The starting design is a nanobody modelled against the helices and neighbouring strands of a putative quinol monooxygenase from Peribacillus. All structures and effects described here come from prediction, not measurement, and real binding may differ.

Target: MITMHGYMKINKDHRTEFLEKVKDVIAASRAETGNISYNLYENTQEQNHFVMLEEWQDEEAIEIHGKTEHFQNFLKLAQSFLLEAPVIKRIS

Starting nanobody: QVQLVESGGGSVQAGGSLRLSCAASGSNIKIYFGGWFRQAPGKEREGVAALIRINGDTYYANSVKGRFTVSLDNAKNTVYLQMNSLKPEDTALYYCAALITDSSGRLGGSARFYWGQGTQVTVSA

Numbering runs sequentially along each chain, not by an antibody scheme. The binder's CDR3 reaches target Glu59, Glu63 and Arg90, with its Phe113 resting on target Leu75, Pro86 and Ile88. CDR1 and CDR2 lie along the target from Gly66 to Lys76, and the framework meets the stretch from Gln79 to Ala85. This is the first template, the best design so far, from which mutants are made.

Is the Gly35Met/Ile52Leu/Tyr59Ser mutant predicted to bind more tightly than the template? Yes, more tightly. In CDR1, Met35 reaches target Gln79 and Ala85, where glycine made no lasting contact. In CDR2, Leu52 stays against target Gln72, and Ser59 keeps tyrosine's contact with target Lys76 while adding a hydrogen bond to its backbone. The binder also shifts, perhaps because the smaller serine lets it settle differently. This mutant becomes the template.

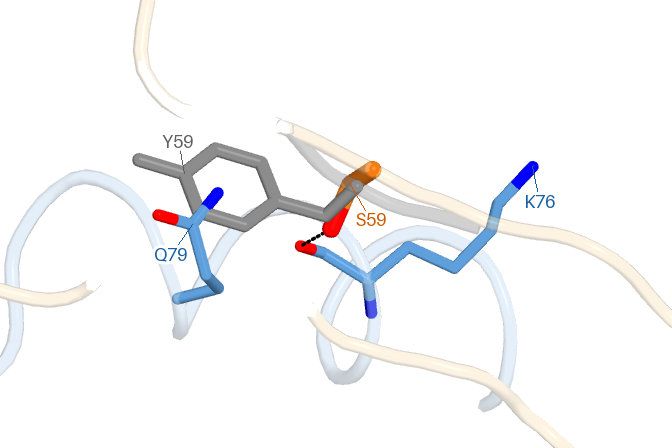
Tyr59Ser near target Lys76 and Gln79, with the old binder laid onto the new pose, the old side chain gray, the new one orange and target residues blue. These views use one predicted model apiece and draw its polar contacts as dashes; the text goes by what most predictions agree on, which may be fewer bonds.

Suppose Gly108Arg/Gly109Glu were introduced into CDR3. What would happen to binding? It would probably weaken greatly. Arg108 forms a salt bridge with target Glu63, but the backbone of binder Leu107 loses its hydrogen bond to that residue. Glu109 lies against target Arg90, yet also brings its negative charge close to target Glu59. Repulsion and a disturbed loop may both contribute.

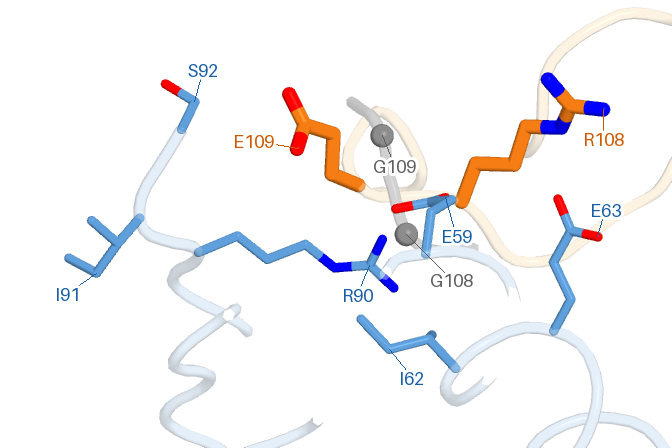
Gly108Arg/Gly109Glu with target Glu59, Glu63 and Arg90.

Compare Gly108Ala/Phe113Leu with the template: which is expected to bind more tightly? The template, by far. Ala108 adds contact with target Glu59 and Ile62, but Leu113, also in CDR3, leaves target Pro86 and Ile88 and touches only Ala85 and Val87. The broad phenylalanine ring may cover this nonpolar patch better, though either mutation could be responsible.

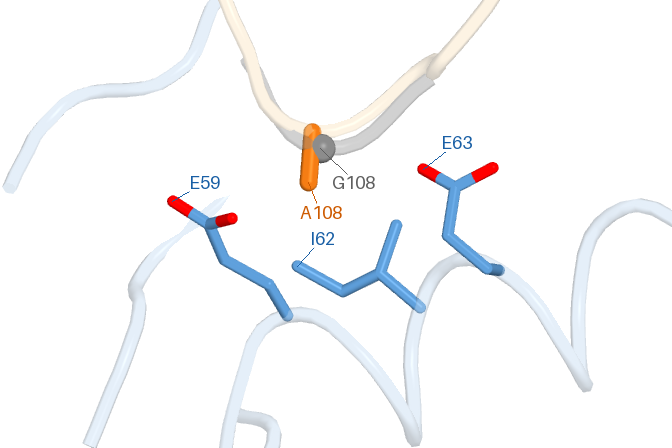
Gly108Ala beside target Glu59, Ile62 and Glu63.

Does Ile54Gly/Ser59Tyr/Leu107Ser improve or worsen predicted binding? It worsens it sharply. In CDR2, Gly54 gives up only a faint contact, while Tyr59 loses serine's hydrogen bond to target Lys76. In CDR3, Leu107 lay against target Phe71 and bonded through its backbone to Glu63; serine keeps neither, and may be too small and polar to hold the loop there.

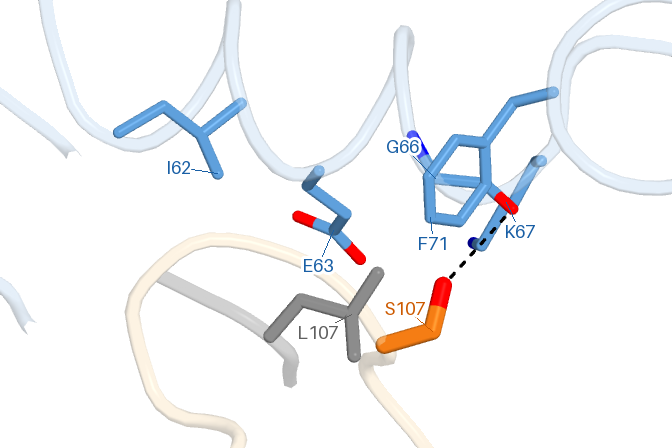
Leu107Ser with target Glu63, Gly66, Lys67 and Phe71.

Should Leu52Gln/Ala111Pro bind more tightly than the template? Yes, according to the model. Leu52 simply rested on target Gln72, whereas glutamine's amide bonds to that residue's backbone and its side chain also reaches target Leu75. Pro111, like the alanine before it, only grazes target Ile88, though it may stiffen CDR3. Both mutations pass into the new template.

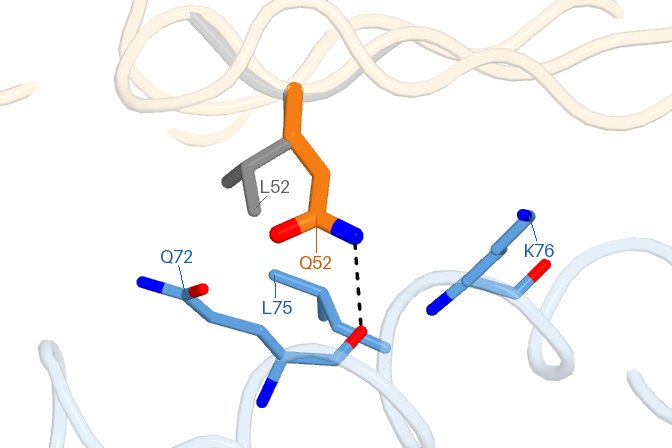
Leu52Gln beside target Gln72, Leu75 and Lys76.

What would Leu99Phe/Gly108Asp, both in CDR3, do to binding? It would probably become much weaker. Phe99 touches target Ile88, as leucine did. Asp108, however, puts a negative charge beside target Glu63, to which glycine's backbone was hydrogen bonded. An acid is a poor match for this acidic helix, although the larger ring at 99 may also cost something.

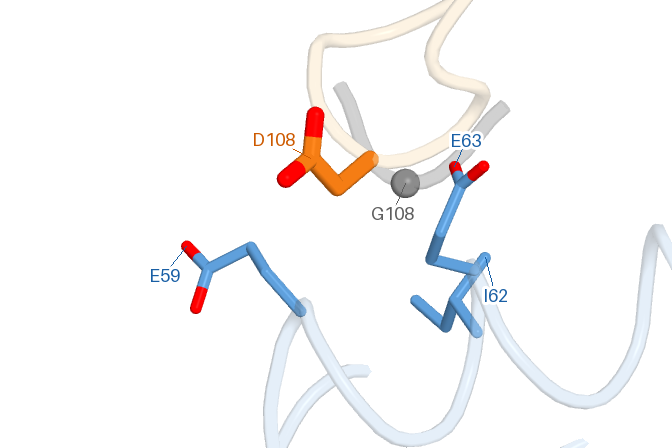
Gly108Asp near target Glu59, Ile62 and Glu63.

Which is predicted to bind more tightly, Phe33Thr/Pro111Phe or the template? Neither; they look equivalent. Thr33 in CDR1 all but loses phenylalanine's contact with target Leu75, while Phe111 spreads over target Met4, Ile62, Gly66, Phe71 and Ile88. Nonpolar packing gained in one place may offset that lost in the other. The template stays.

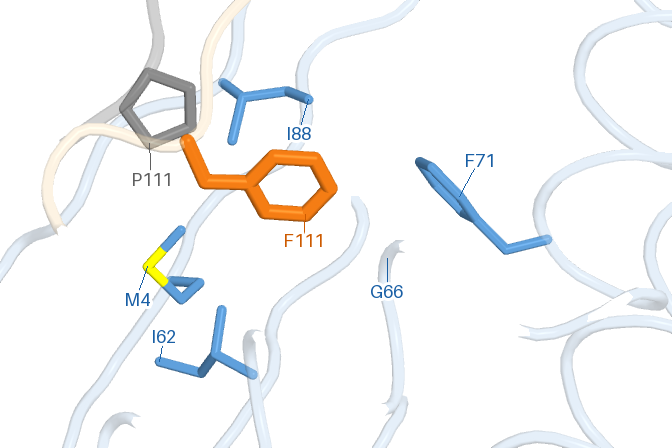
Pro111Phe among target Met4, Ile62, Gly66, Phe71 and Ile88.

Can you tell whether Phe33Leu/Gly108Arg helps or harms binding? It is predicted to harm it. Leu33 still meets target Leu75. Arg108 trades glycine's backbone hydrogen bond to target Glu63 for a salt bridge, and binder Arg106 loses its own bridge to target Glu60. Pairing opposite charges evidently need not pay when neighbouring contacts give way.

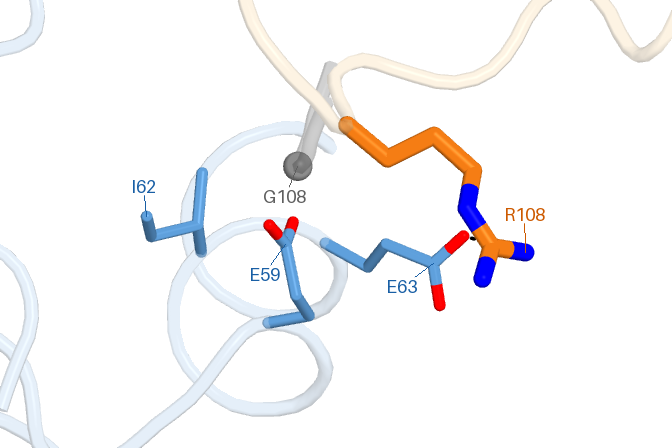
Gly108Arg with target Glu59, Ile62 and Glu63.

Is Tyr32Arg/Leu99Val/Gly108Asn expected to bind more tightly than the template? No, less tightly. Arg32 in CDR1 preserves tyrosine's hydrogen bond to the backbone of target Gly66, and Asn108 preserves the backbone bond to target Glu63. The shorter Val99 no longer reaches target Ile88, a plausible cost, though not separable from the other mutations.

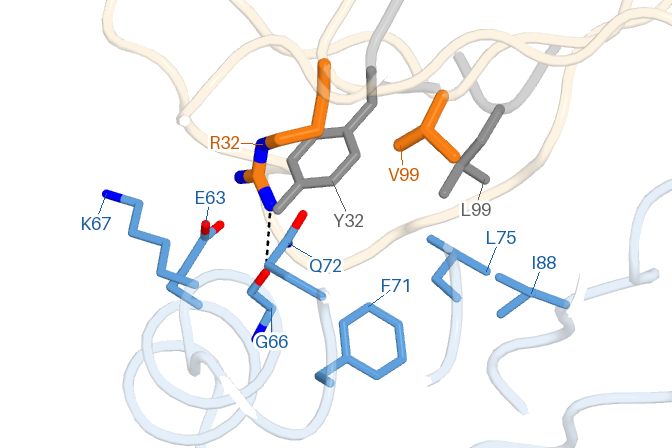
Tyr32Arg and Leu99Val with target Gly66, Phe71 and Ile88.

Suppose the binder carried Gln52Val/Ser59Tyr/Gly108Ser. How would binding respond? It would likely fall steeply. Val52 and Tyr59 lose the hydrogen bonds to the backbone of target Gln72 and Lys76, respectively, and the framework pulls away from target Leu83. Ser108 adds contacts with target Glu59, Ile62, Glu63 and Arg90, yet these do not rescue the mutant.

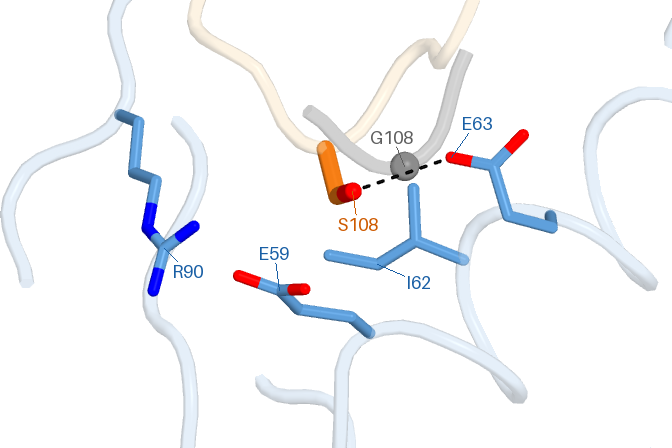
Gly108Ser with target Glu59, Ile62, Glu63 and Arg90.

Set Gln52Val/Ile54Glu beside the template: which has the tighter predicted binding? The mutant. Val52 rests on target Gln72 without glutamine's hydrogen bond, but Glu54 bonds to Gln72 where isoleucine lay against target Lys67. Binder Tyr32 also gains contact with both target residues. Valine therefore seems unlikely to explain the preceding result by itself. This pair is carried forward.

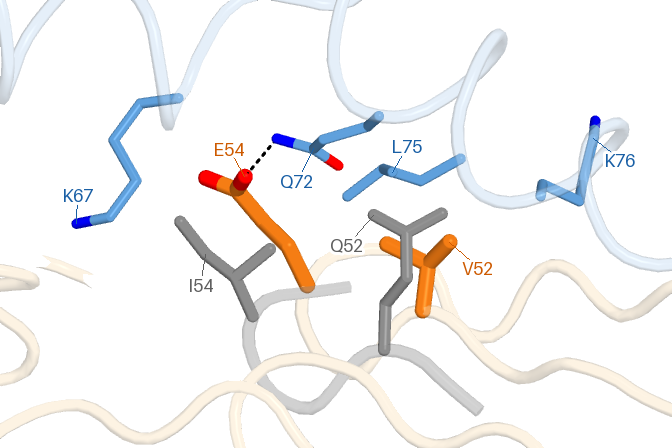
Gln52Val/Ile54Glu near target Lys67, Gln72, Leu75 and Lys76.

Would Ser59Lys/Leu107Ala improve or worsen binding? In the model it worsens it greatly. Lys59 gives up serine's hydrogen bonds to target Lys76 and Gln79 and lies against Lys76 and Leu77, bringing like charges together. Ala107 loses leucine's hold on target Glu63, Gly66 and Lys67, echoing the earlier serine at 107.

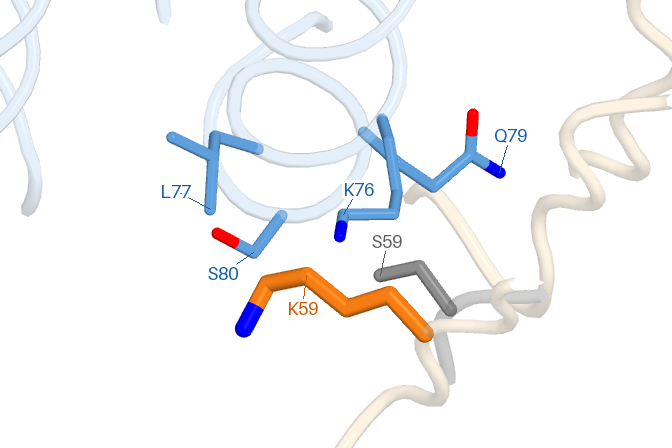
Ser59Lys beside target Lys76, Leu77, Gln79 and Ser80.

Does the model have Asn55Thr/Leu99Phe binding more tightly than the template? No, far less tightly. Position 55 in CDR2 only brushes target Gln72 either way. Phe99 meets target Ile88, whereas leucine in this template touches Phe71, and binder Tyr32 loses its packing on target Lys67 and Gln72. The ring may fit poorly, but the contacts hardly explain so large a drop.

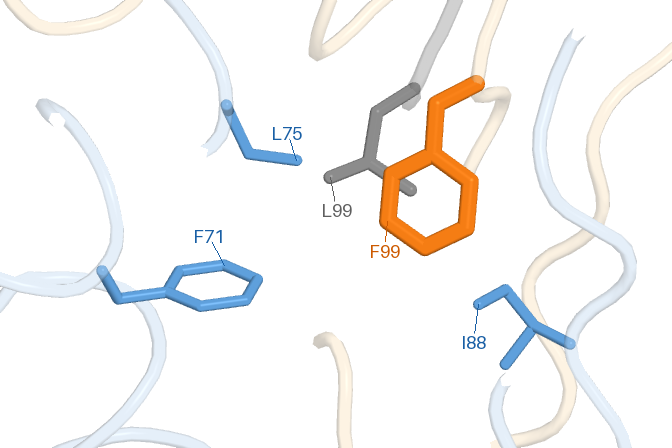
Leu99Phe with target Phe71, Leu75 and Ile88.

If Tyr32Lys/Ser59Ala were introduced, what would happen to binding? Probably little change at all. Lys32 keeps the bond to the backbone of target Gly66 but leaves Lys67 and Gln72. Ala59 still touches target Lys76, without serine's hydrogen bonds, suggesting that smallness matters more here than the hydroxyl. The template is retained.

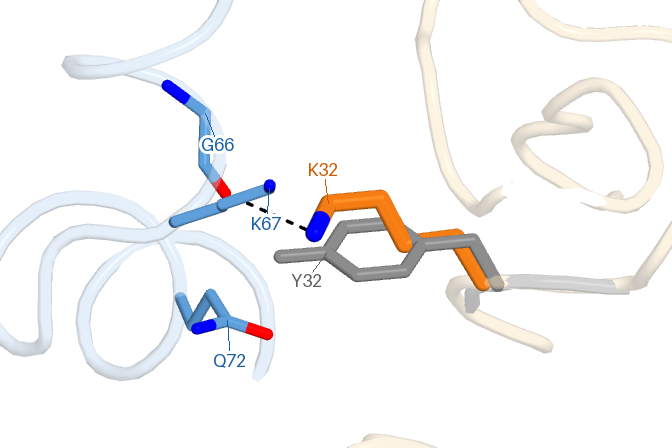
Tyr32Lys beside target Gly66, Lys67 and Gln72.

Between Glu54Leu/Ser59Tyr and the template, which should bind more tightly? The template, by a wide predicted margin. Leu54 cannot hydrogen bond to target Gln72 and lies against Lys67 instead. Tyr59 leaves target Lys76 for Gln79 and Ser80, while binder Tyr32 and Val52 lose their packing on target Gln72. Bulk at 59 again looks unwelcome.

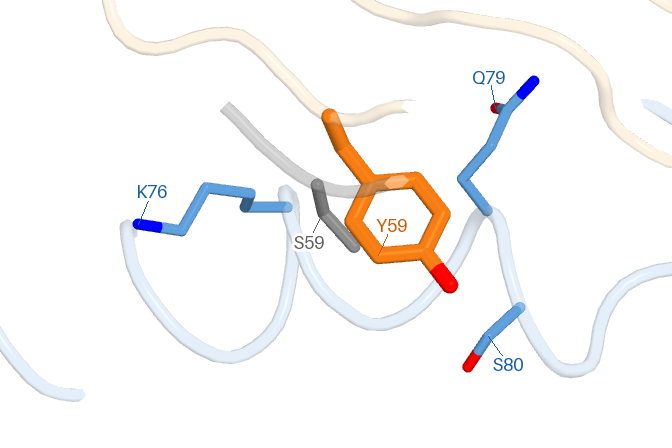
Ser59Tyr near target Lys76, Gln79 and Ser80.

Is Phe33Tyr/Gly109Tyr predicted to improve or worsen binding? Neither; it looks neutral. Tyr33 stays on target Leu75 and adds a hydrogen bond to its backbone, while Tyr109 keeps glycine's backbone bond to target Arg90 and also lies against it. Binder Leu107 slips off target Gly66 and Lys67, perhaps cancelling those gains. The template is unchanged.

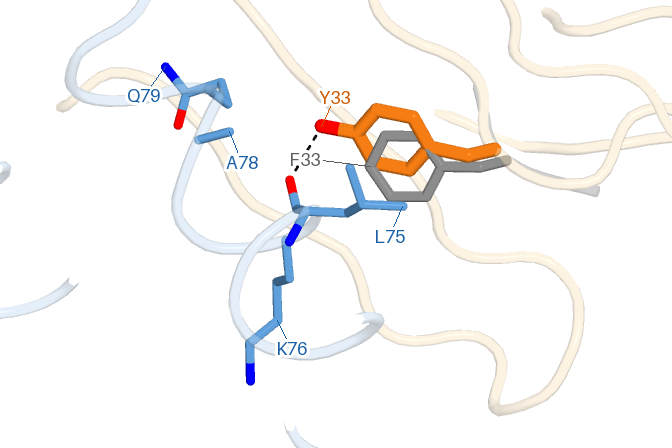
Phe33Tyr with target Leu75, Lys76, Ala78 and Gln79.

Would Tyr32Trp/Gly105Phe bind more tightly than the template? No, the prediction is much weaker. Trp32 touches target Lys67 but loses tyrosine's hydrogen bonds to Gly66 and Gln72. In CDR3, Phe105 forfeits glycine's backbone bond to target Lys67 and finds no replacement, and binder Arg106 leaves target Glu60 and Glu63. Either ring may be too bulky for its place.

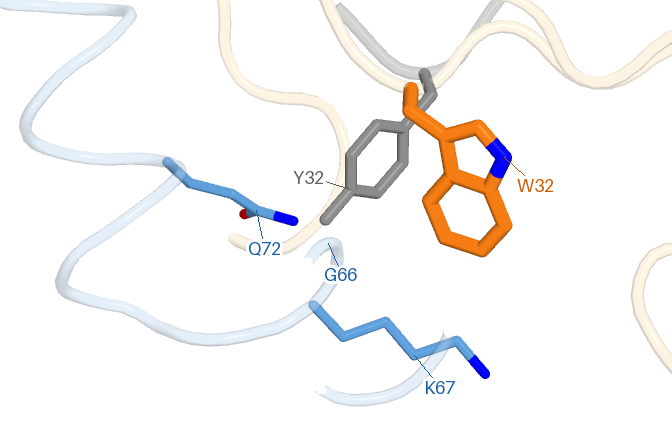
Tyr32Trp beside target Gly66, Lys67 and Gln72.

Suppose Met35Gly/Val52Ile restored the starting residues at those positions. What would become of binding? It would probably weaken a great deal. Gly35 has no side chain to fill the space against target Gln79 and Ala85. Ile52 touches target Gln72 as valine did, but binder Tyr32 loses its hold there. Losing methionine's packing is a likely cause, though isoleucine may contribute.

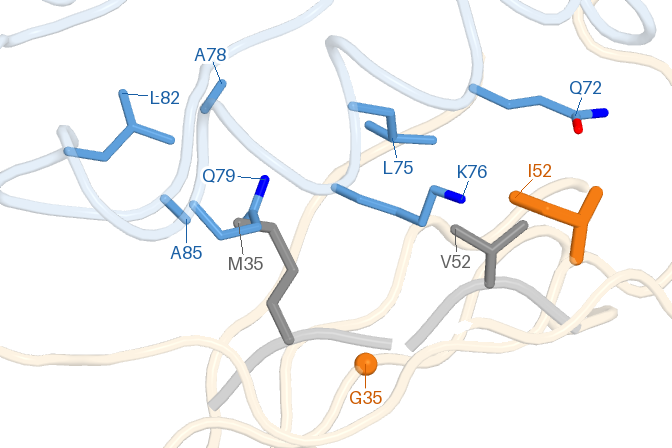
Met35Gly/Val52Ile with target Gln72, Gln79 and Ala85.

The best design overall is thus the template formed by Gln52Val/Ile54Glu. It differs from the start by Gly35Met/Ile52Val/Ile54Glu/Tyr59Ser/Ala111Pro and is predicted to bind far better, with a confidently modelled interface.

Final nanobody: QVQLVESGGGSVQAGGSLRLSCAASGSNIKIYFGMWFRQAPGKEREGVAALVRENGDTSYANSVKGRFTVSLDNAKNTVYLQMNSLKPEDTALYYCAALITDSSGRLGGSPRFYWGQGTQVTVSA

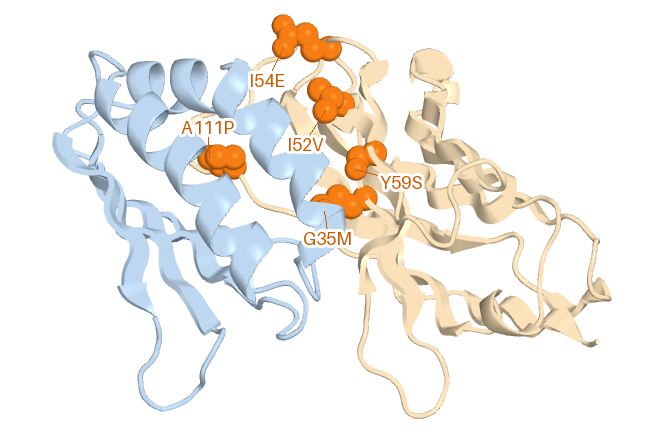
The final complex, with the target pale blue, the binder pale orange and side chains that differ from the start as orange spheres.

Since no mutation was tried alone, what this target wants must be inferred from combinations. Along the helix from target Gln72 to Gln79, the predictions favor methionine at binder position 35, a compact valine at 52 paired with a hydrogen-bonding glutamate at 54, and a small residue at 59, avoiding tyrosine or lysine there. At binder position 32 they favor a side chain that bonds to the backbone of target Gly66, as tyrosine and lysine do and tryptophan does not. The framework's Phe37 and Trp115 cover the target loop around Glu84 and Ala85.

In CDR3, the predictions favor keeping Leu99, Leu107 and Phe113 for packing, Arg106 for the target's acidic helix, and glycine at 105 and 108, where the backbone makes the bonds. Binder positions 33, 109 and 111 look more tolerant. Above all, they disfavor an acid near target Glu59 and Glu63, and any of the side chains tried at 108: every mutant that replaced that glycine is predicted to bind less well, even when it gained contacts.